Student: The target is a putative pyridoxine/pyridoxamine 5'-phosphate oxidase from Actinomycetota.

Target sequence: MRPVTPRNLRRLLDTPVFGIVATIQPDGTPQQSVVWIGRDGDDVLFYLAAGSRKEKNLRRDPRVSVLVNPVDAPYTYAVIQGTATFEPDRALALRDELTAKYVGISHAEHIARTPEAAYAGEVTAVRVTPNRILGRL

Starting minibinder: MIRITLDDDGYTVDVTAERDPDNPRLITYTGVVRYKGDEFTATLEMPAPPKDDPEQQRLVEALAVAFALLALELFRDRRRRRS

The two are predicted to dock like this:
């Protein structure tokens, strides 16, 4: 196993790996959840349901951690720690990009095939600006 | 049911992933991180895959590892800040 470098991290983030996101609850403990992962330069992107616990946590305390690992080598991993900002105007475009990345079809076709995957309400997008990278790849 | 144990530099993480007995459409991961008498518990819920889908079972296992590793790193990081 090797240290995380910008190159090996970008390579991993550009594959359809799942991310585990940790946000900070009001009592200071982490809440973890699974997201699809996008990348913009060194920044990590994901989208979430408007009104969700993740959104409320991040608006109160923007500190966020994201772990990604390859399915075929799951004990190698990276943790991206950083600060979240919201980009609601990007949310639908990001959802379309990530649906293509993870499912291989358009968002409309994905929902036609799997209606239970649809979010009940609106989505918003989160940009994570990294300030610390942990792990080993 | 999935059980994973990690040992790293005196830290242990035990993770189980099993269908929720009250809602079998969910898988609940429960993780306990231990170090020198300290303990930290975390959970994660996600939709359960179809029972006879080996690709989805491999995904559930990989996510259990991911969950365990993040729980470990968060606990380790919190201890460093307090030291």
């Amino acid at each position: 196993m090797r240290p995380v470098t910008p190159r090996n991290l970008r390579r991993l983030l550009d594959t359809p790996v799942f991310g585990i996101v940790a946000t900070i609850q009001p009592d200071g403990t982490p809440q973890q959840s699974v997201v699809w992962i996008g990348r913009d330069g060194d920044d990590v992107l994901f989208y979430l349901a408007a009104g969700s616990r993740k959104e409320k946590n991040l608006r109160r305390d923007p500190r966020v951690s994201v772990l990604v690992n390859p399915v075929d080598a799951p004990y190698t991993y990276a943790v991206i720690q950083g600060t979240a900002t919201f980009e609601p105007d990007r949310a639908l475009a990001l959802r379309d990009e990530l649906t293509a990345k993870y499912v291989g079809i358009s968002h409309a076709e994905h929902i036609a095939r799997t209606p239970e995957a649809a979010y009940a309400g609106e989505v918003t997008a989160v940009r994570v600006t990294p300030n610390r990278i942990l792990g080993r790849l | 049911m999935i059980r994973i144990t990690l040992d790293d530099d005196g830290y242990t993480v035990d993770v189980t992933a099993e269908r929720d007995p009250d809602n079998p459409r969910l898988i609940t991961y429960t993780g306990v991180v231990r170090y020198k008498g300290d303990e930290f518990t975390a959970t994660l819920e996600m939709p359960a895959p179809p029972k006879d889908d080996p690709e989805q079972q491999r995904l559930v296992e990989a996510l259990a590892v991911a969950f365990a590793l993040l729980a470990l790193e968060l606990f380790r990081d919190r201890r460093r800040r307090r030291s």

All structures and binding changes here are computed predictions, with no measurement to confirm them.

Is the binder swap V65→I likely to hurt the interaction?

Tutor: No, predicted binding stays about the same. On the binder's helix, V65 rests against target P74 and Y75, and the slightly longer isoleucine does likewise. The starting design remains our baseline, the best so far, on which each step builds.

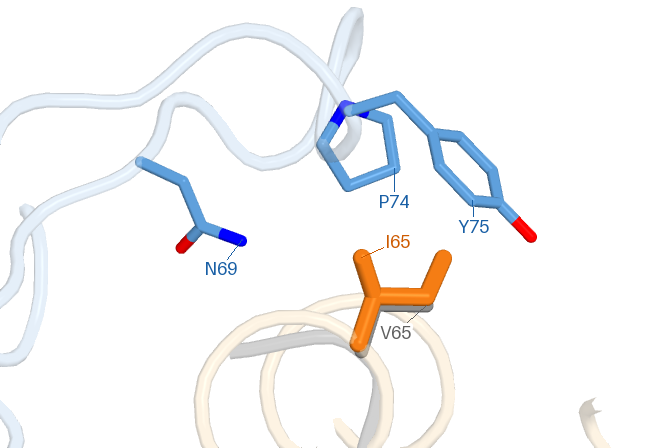
V65→I beside target N69, P74 and Y75, with the old side chain gray, the new one orange and target residues blue. In every panel, a dashed line is a polar contact in that particular model; the text follows the consensus of the predictions, so the two can differ.

Student: Is L70→K + L74→I bad news for binding?

Tutor: Yes, predicted binding suffers badly. On the helix, L70 nestles among target I20, Q32, L67 and V79, while L74 meets target P30. The variant cannot be placed reliably. Putting a charge in that largely nonpolar patch is a plausible cause, though this step doesn't separate the swaps.

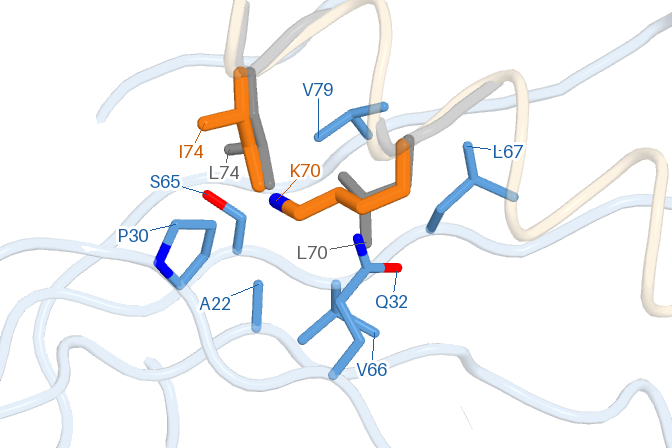
L70→K + L74→I overlaid on the baseline pose, near target A22, P30, L67 and V79.

Student: Compared with the baseline, does V65→A improve binding?

Tutor: No, modelled binding declines. Alanine only grazes target P74 and loses target Y75. Although binder L70 picks up target A22, position 65 seems to need more than a methyl group to cover those rings.

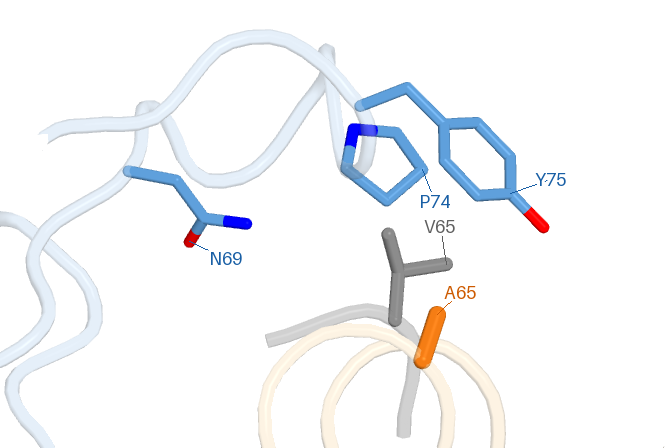
V65→A beside target N69, P74 and Y75.

Student: Could L70→P boost binding?

Tutor: No, it is predicted to reduce binding sharply, leaving no dependable bound arrangement. Proline lacks leucine's reach toward target I20, L67 and V79, and may also distort the helix.

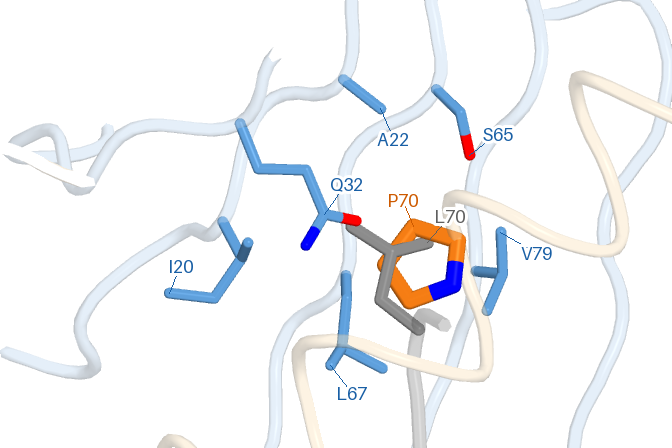
L70→P among target I20, Q32, L67 and V79.

Student: Is D8→Y + T43→Q better, worse or the same as the baseline?

Tutor: About the same in the predictions, so neither is kept. Position 8, on the binder's first strand, has no consistent target contact with either residue. Position 43, on its fourth strand, just brushes target Q32 before and after.

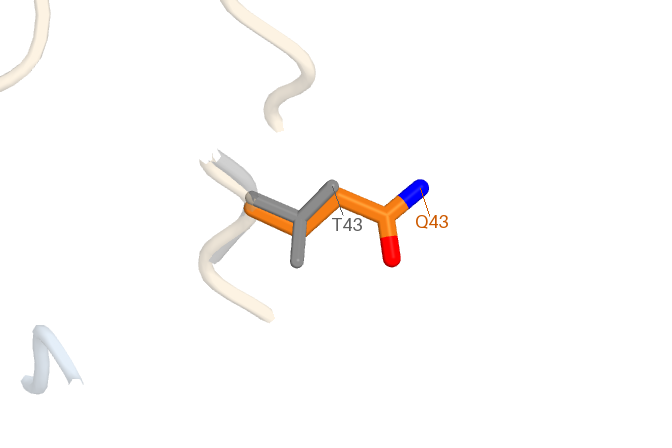
T43→Q, with no target residue near enough to draw.

Student: Is F40→I + V65→W likely to hurt the interaction?

Tutor: Yes, it is expected to hurt. On the fourth strand, I40 keeps phenylalanine's contact with target P30 and adds target T29, while binder L70 gains target A22. W65 holds target Y75 but loses P74. Tryptophan may fit poorly there, but either swap could be responsible.

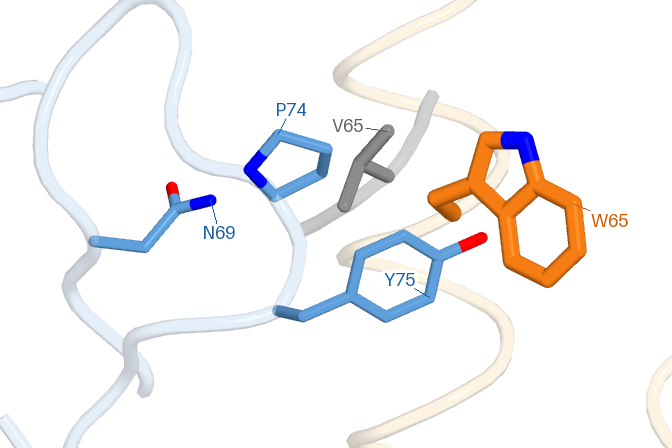
V65→W beside target N69, P74 and Y75.

Student: Is R58→Y bad news for binding?

Tutor: Yes, computed binding falls steeply. The helix residue R58 only skims target V71, and the tyrosine variant has no trustworthy placement. So light a contact doesn't explain so large a loss.

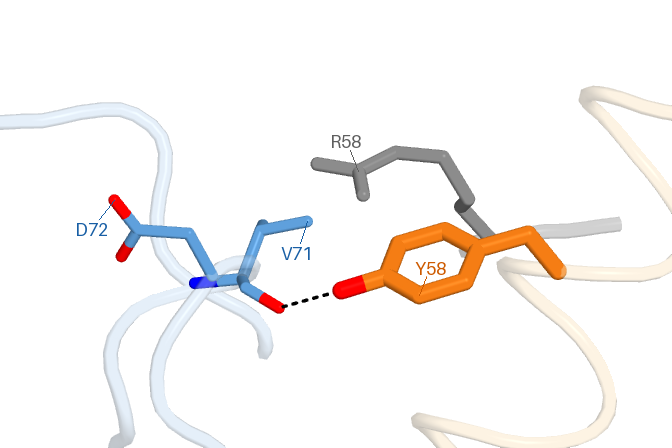
R58→Y near target V71 and D72.

Student: Does L63→Q improve binding over the baseline?

Tutor: No, predicted binding declines greatly. L63, on the helix, lies against target F18, whereas glutamine only grazes target F18, I20 and V34. Binder L59 also loses target F18, and binder A66 loses target I20. A polar amide seems a poor match for this greasy surface, loosening its neighbours too.

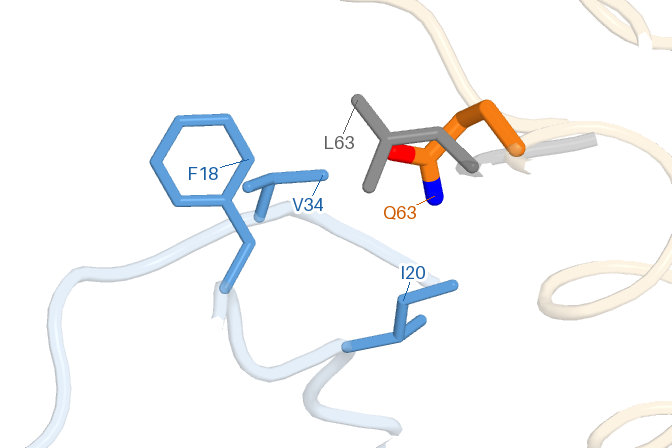
L63→Q facing target F18, I20 and V34.

Student: Could A42→S + A66→T strengthen binding?

Tutor: No, the pair is predicted to weaken it. On the fourth strand, A42 hardly reaches target Q32, while serine hydrogen-bonds to it and to the backbone of target P30. On the helix, T66 keeps alanine's contact with target I20 and adds a hydrogen bond to target N69. These gains don't explain the decline. Stripping water from the hydroxyls may cost too much, or threonine may be too bulky.

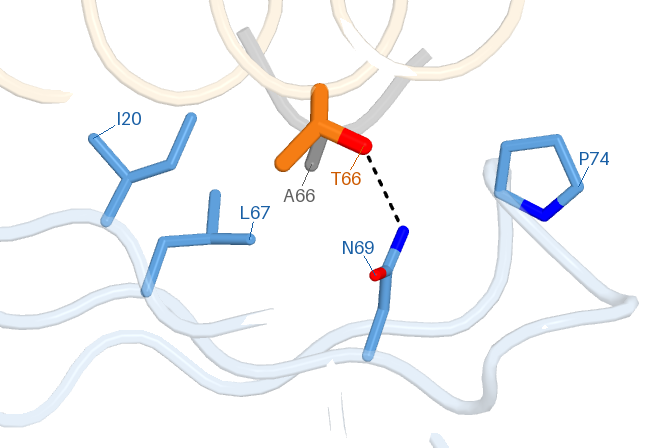
A66→T near target I20, L67, N69 and P74.

Student: Is L70→A better, worse or the same for binding?

Tutor: Far worse, by prediction, with no reliable docking. Alanine is uncharged and suits a helix, which suggests that leucine's nonpolar bulk against target I20, L67 and V79 is itself important.

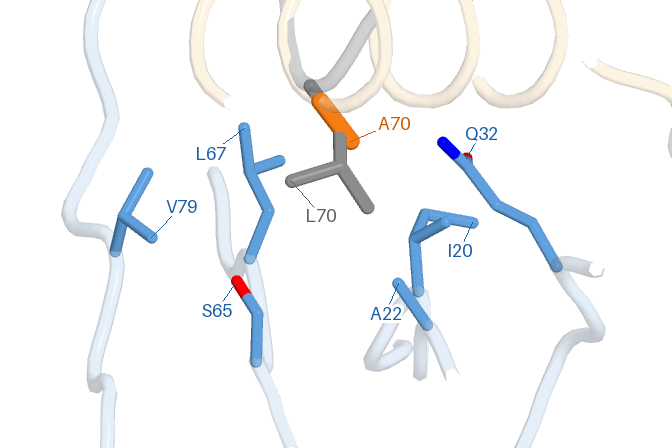
L70→A among target I20, Q32, L67 and V79.

Student: Is A66→G likely to harm the interaction?

Tutor: No, it is predicted to help, and it becomes the new baseline. Alanine presses on target I20, whereas glycine sits lightly by target I20, L67 and N69, and binder L63 now reaches I20. Removing the methyl may let the helix settle closer, outweighing glycine's usual cost to helix stability. Binder R81 also trades one like-charged neighbour, target R132, for another, target R63.

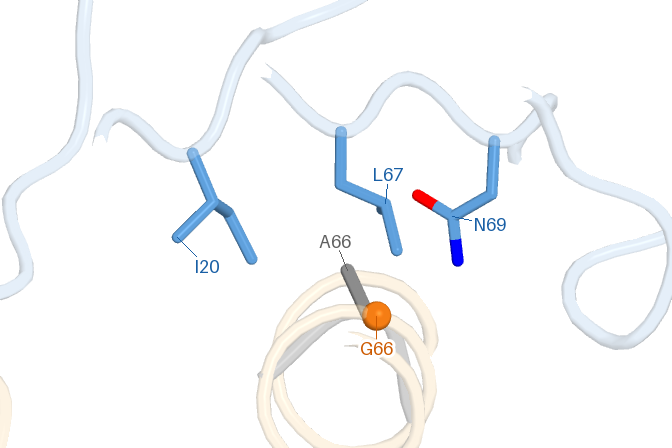
A66→G facing target I20, L67 and N69.

Student: Is A62→L + V65→L bad news?

Tutor: Yes, modelled binding suffers. Both helix positions keep their packing partners, target V71 and P74 for 62, and target P74 and Y75 for 65. However, the backbone hydrogen bond from 62 to target N69 disappears, binder L69 loses target Y75, and binder L63 shifts from target I20 to F18. Together the larger side chains may nudge the helix aside.

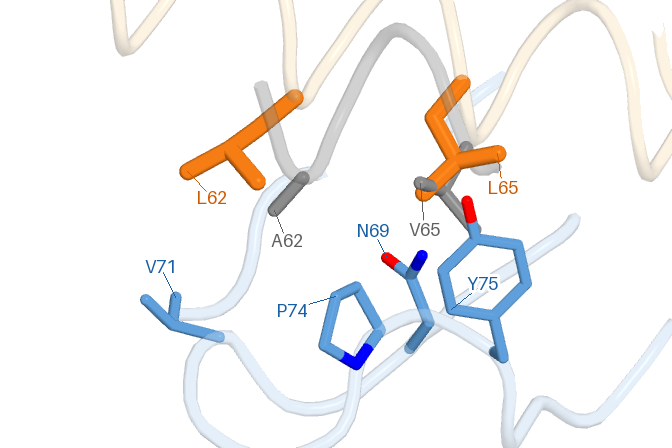
A62→L + V65→L beside target N69, V71, P74 and Y75.

Student: Against the baseline, does the L70→R version bind better?

Tutor: No, expected binding drops heavily, and no convincing complex emerges. Arginine's charged tip presumably has no place among the nonpolar target side chains that surround leucine.

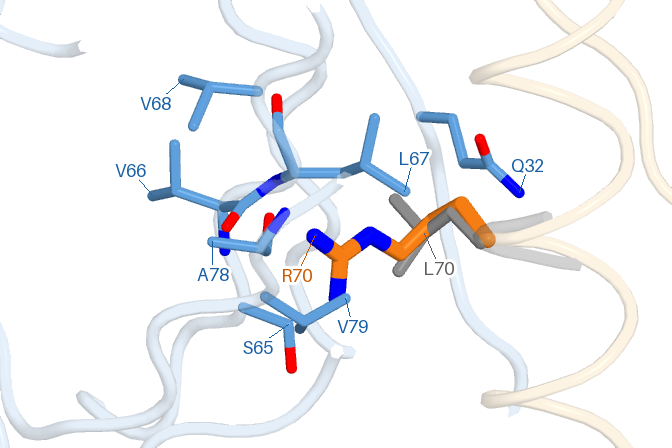
L70→R overlaid on the baseline pose, near target Q32, L67 and V79.

Student: Could G66→I boost binding?

Tutor: No, it greatly reduces predicted binding, and the binder's placement becomes uncertain. Target I20, L67 and N69 already lie close to glycine, so isoleucine probably has no room. That fits glycine's advantage over alanine.

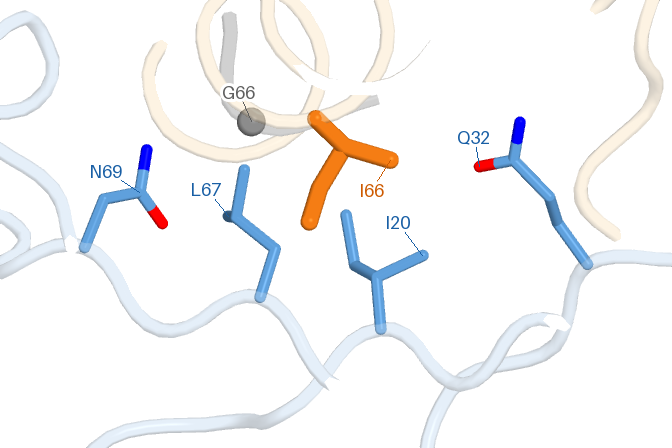
G66→I overlaid on the baseline pose, near target I20, Q32, L67 and N69.

Student: Is L44→M + L70→P better, worse or the same as the baseline?

Tutor: Much worse, as computed. L44, on the fourth strand, lies along target Q32, S33 and V34, but the variant's contacts can't be assigned. L70→P is very damaging alone, so we learn little about methionine.

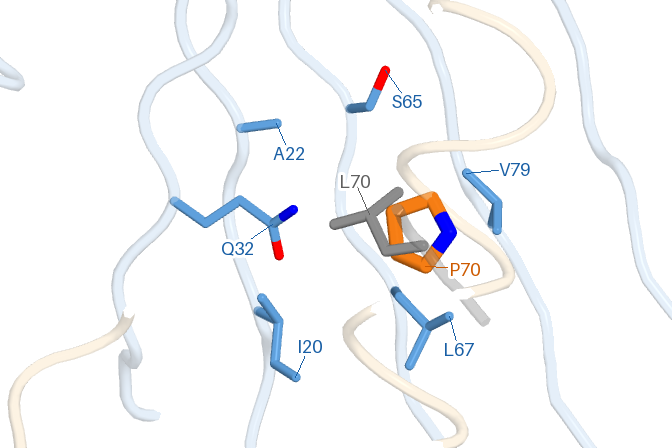
L70→P overlaid on the baseline pose, among target I20, Q32, L67 and V79.

Student: Would F67→L + L70→R hurt the interaction?

Tutor: Yes, severely, according to the predictions. On the helix, F67 leans on target Q32, as does L70. The variant finds no settled position, and since L70→R alone has that effect, the role of F67→L stays unknown.

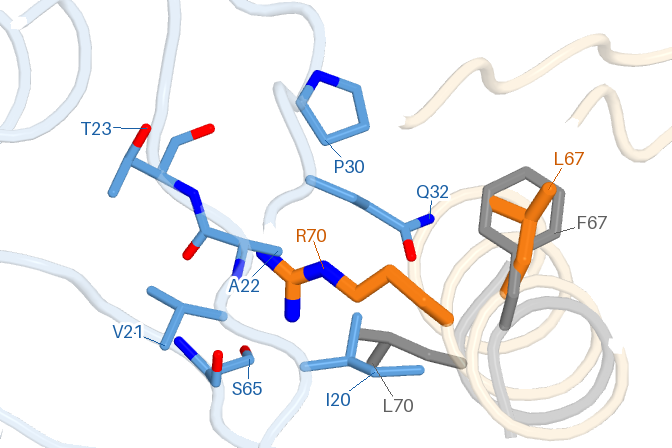
F67→L + L70→R overlaid on the baseline pose, near target I20, A22, P30 and Q32.

Student: Is L70→K + D77→N bad news for binding?

Tutor: Yes, predicted binding suffers greatly, with no credible bound structure. The helix residue D77 hydrogen-bonds to target Q81 and forms a salt bridge with target R132. Asparagine would forfeit that charge pairing, though losing L70 could account for the drop by itself.

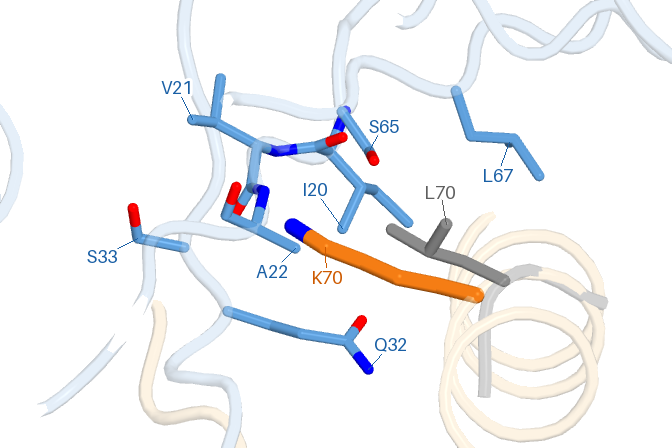
L70→K overlaid on the baseline pose, near target I20, A22, Q32 and L67.

Student: Compared with the baseline, does T43→R improve binding?

Tutor: Yes, predicted binding improves, and the swap joins G66 in the baseline. Like threonine, arginine merely brushes target Q32, so its own contacts don't explain the gain. Binder L44 now reaches target I20 and binder L74 reaches target A22, suggesting an indirect adjustment in packing.

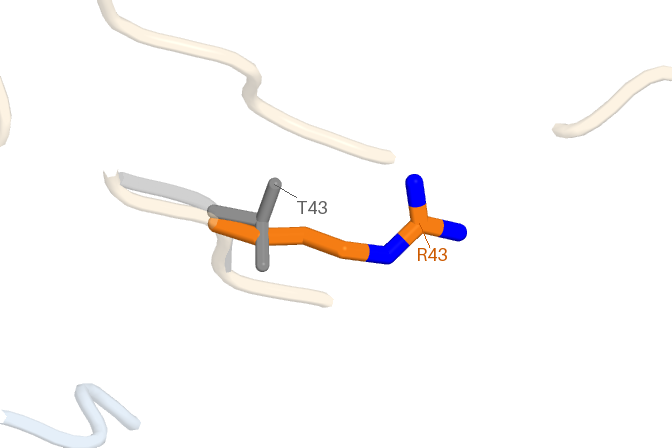
T43→R, with no target residue near enough to draw.

Student: Could A62→S + A71→S boost binding?

Tutor: Yes, it is expected to, and both helix swaps are kept. S62 retains the backbone hydrogen bond to target N69 and the contact with target V71, but loses target P74. Where A71 scarcely meets target Q32, S71 hydrogen-bonds to it. A small hydroxyl suits that amide, though neither swap can be credited separately.

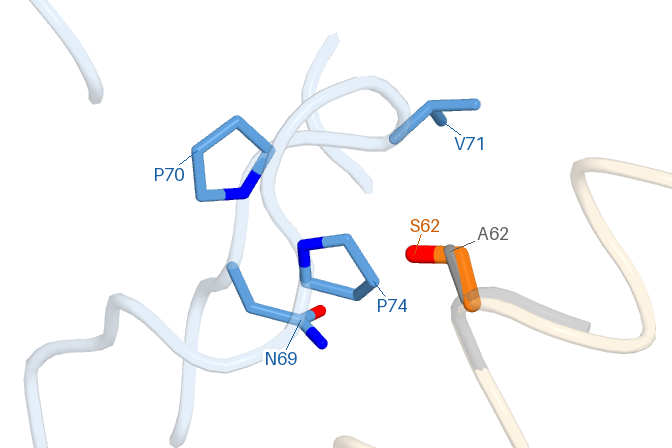
A62→S beside target N69, P70, V71 and P74.

Student: Which design comes out best overall?

Tutor: The one carrying T43→R + A62→S + A66→G + A71→S. It is predicted to bind far better than the start, with a confidently modelled interface.

Its sequence: MIRITLDDDGYTVDVTAERDPDNPRLITYTGVVRYKGDEFTARLEMPAPPKDDPEQQRLVESLAVGFALLSLELFRDRRRRRS

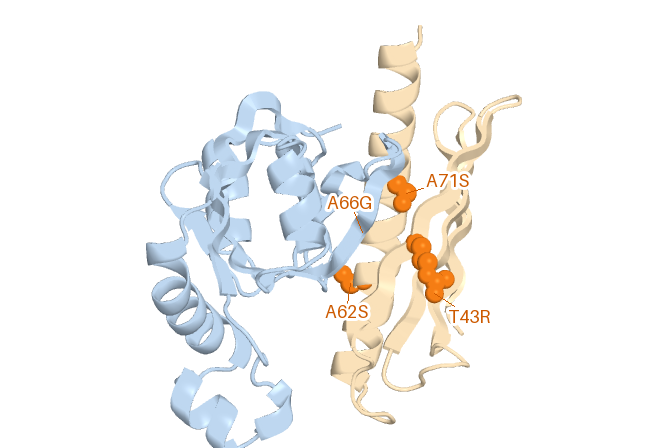
The final complex, with the target pale blue, the binder pale orange and side chains that differ from the start as orange spheres.

Student: What does this target want from a binder?

Tutor: The predictions favor a helix that lays nonpolar side chains on the target's strands, above all L70 against target I20, L67 and V79, and L63 against target I20 and V34. Binder F40, L44 and L74 extend that surface. Position 65 does best with valine or isoleucine against target loop residues P74 and Y75, and position 66 with glycine. Arginine is favored at 43, as are serines at 62 and 71 taken together.

Around this core, the modelled polar links join binder S71 to target Q32, binder E73 to target Y77, and binder D77 to target Q81 and R132.

The predictions disfavor charge, proline or alanine at 70, glutamine at 63, alanine at 65, bulk at 66, paired leucines at 62 and 65, and tyrosine at 58. They also suggest that extra hydrogen bonds alone are no assurance of a better fit.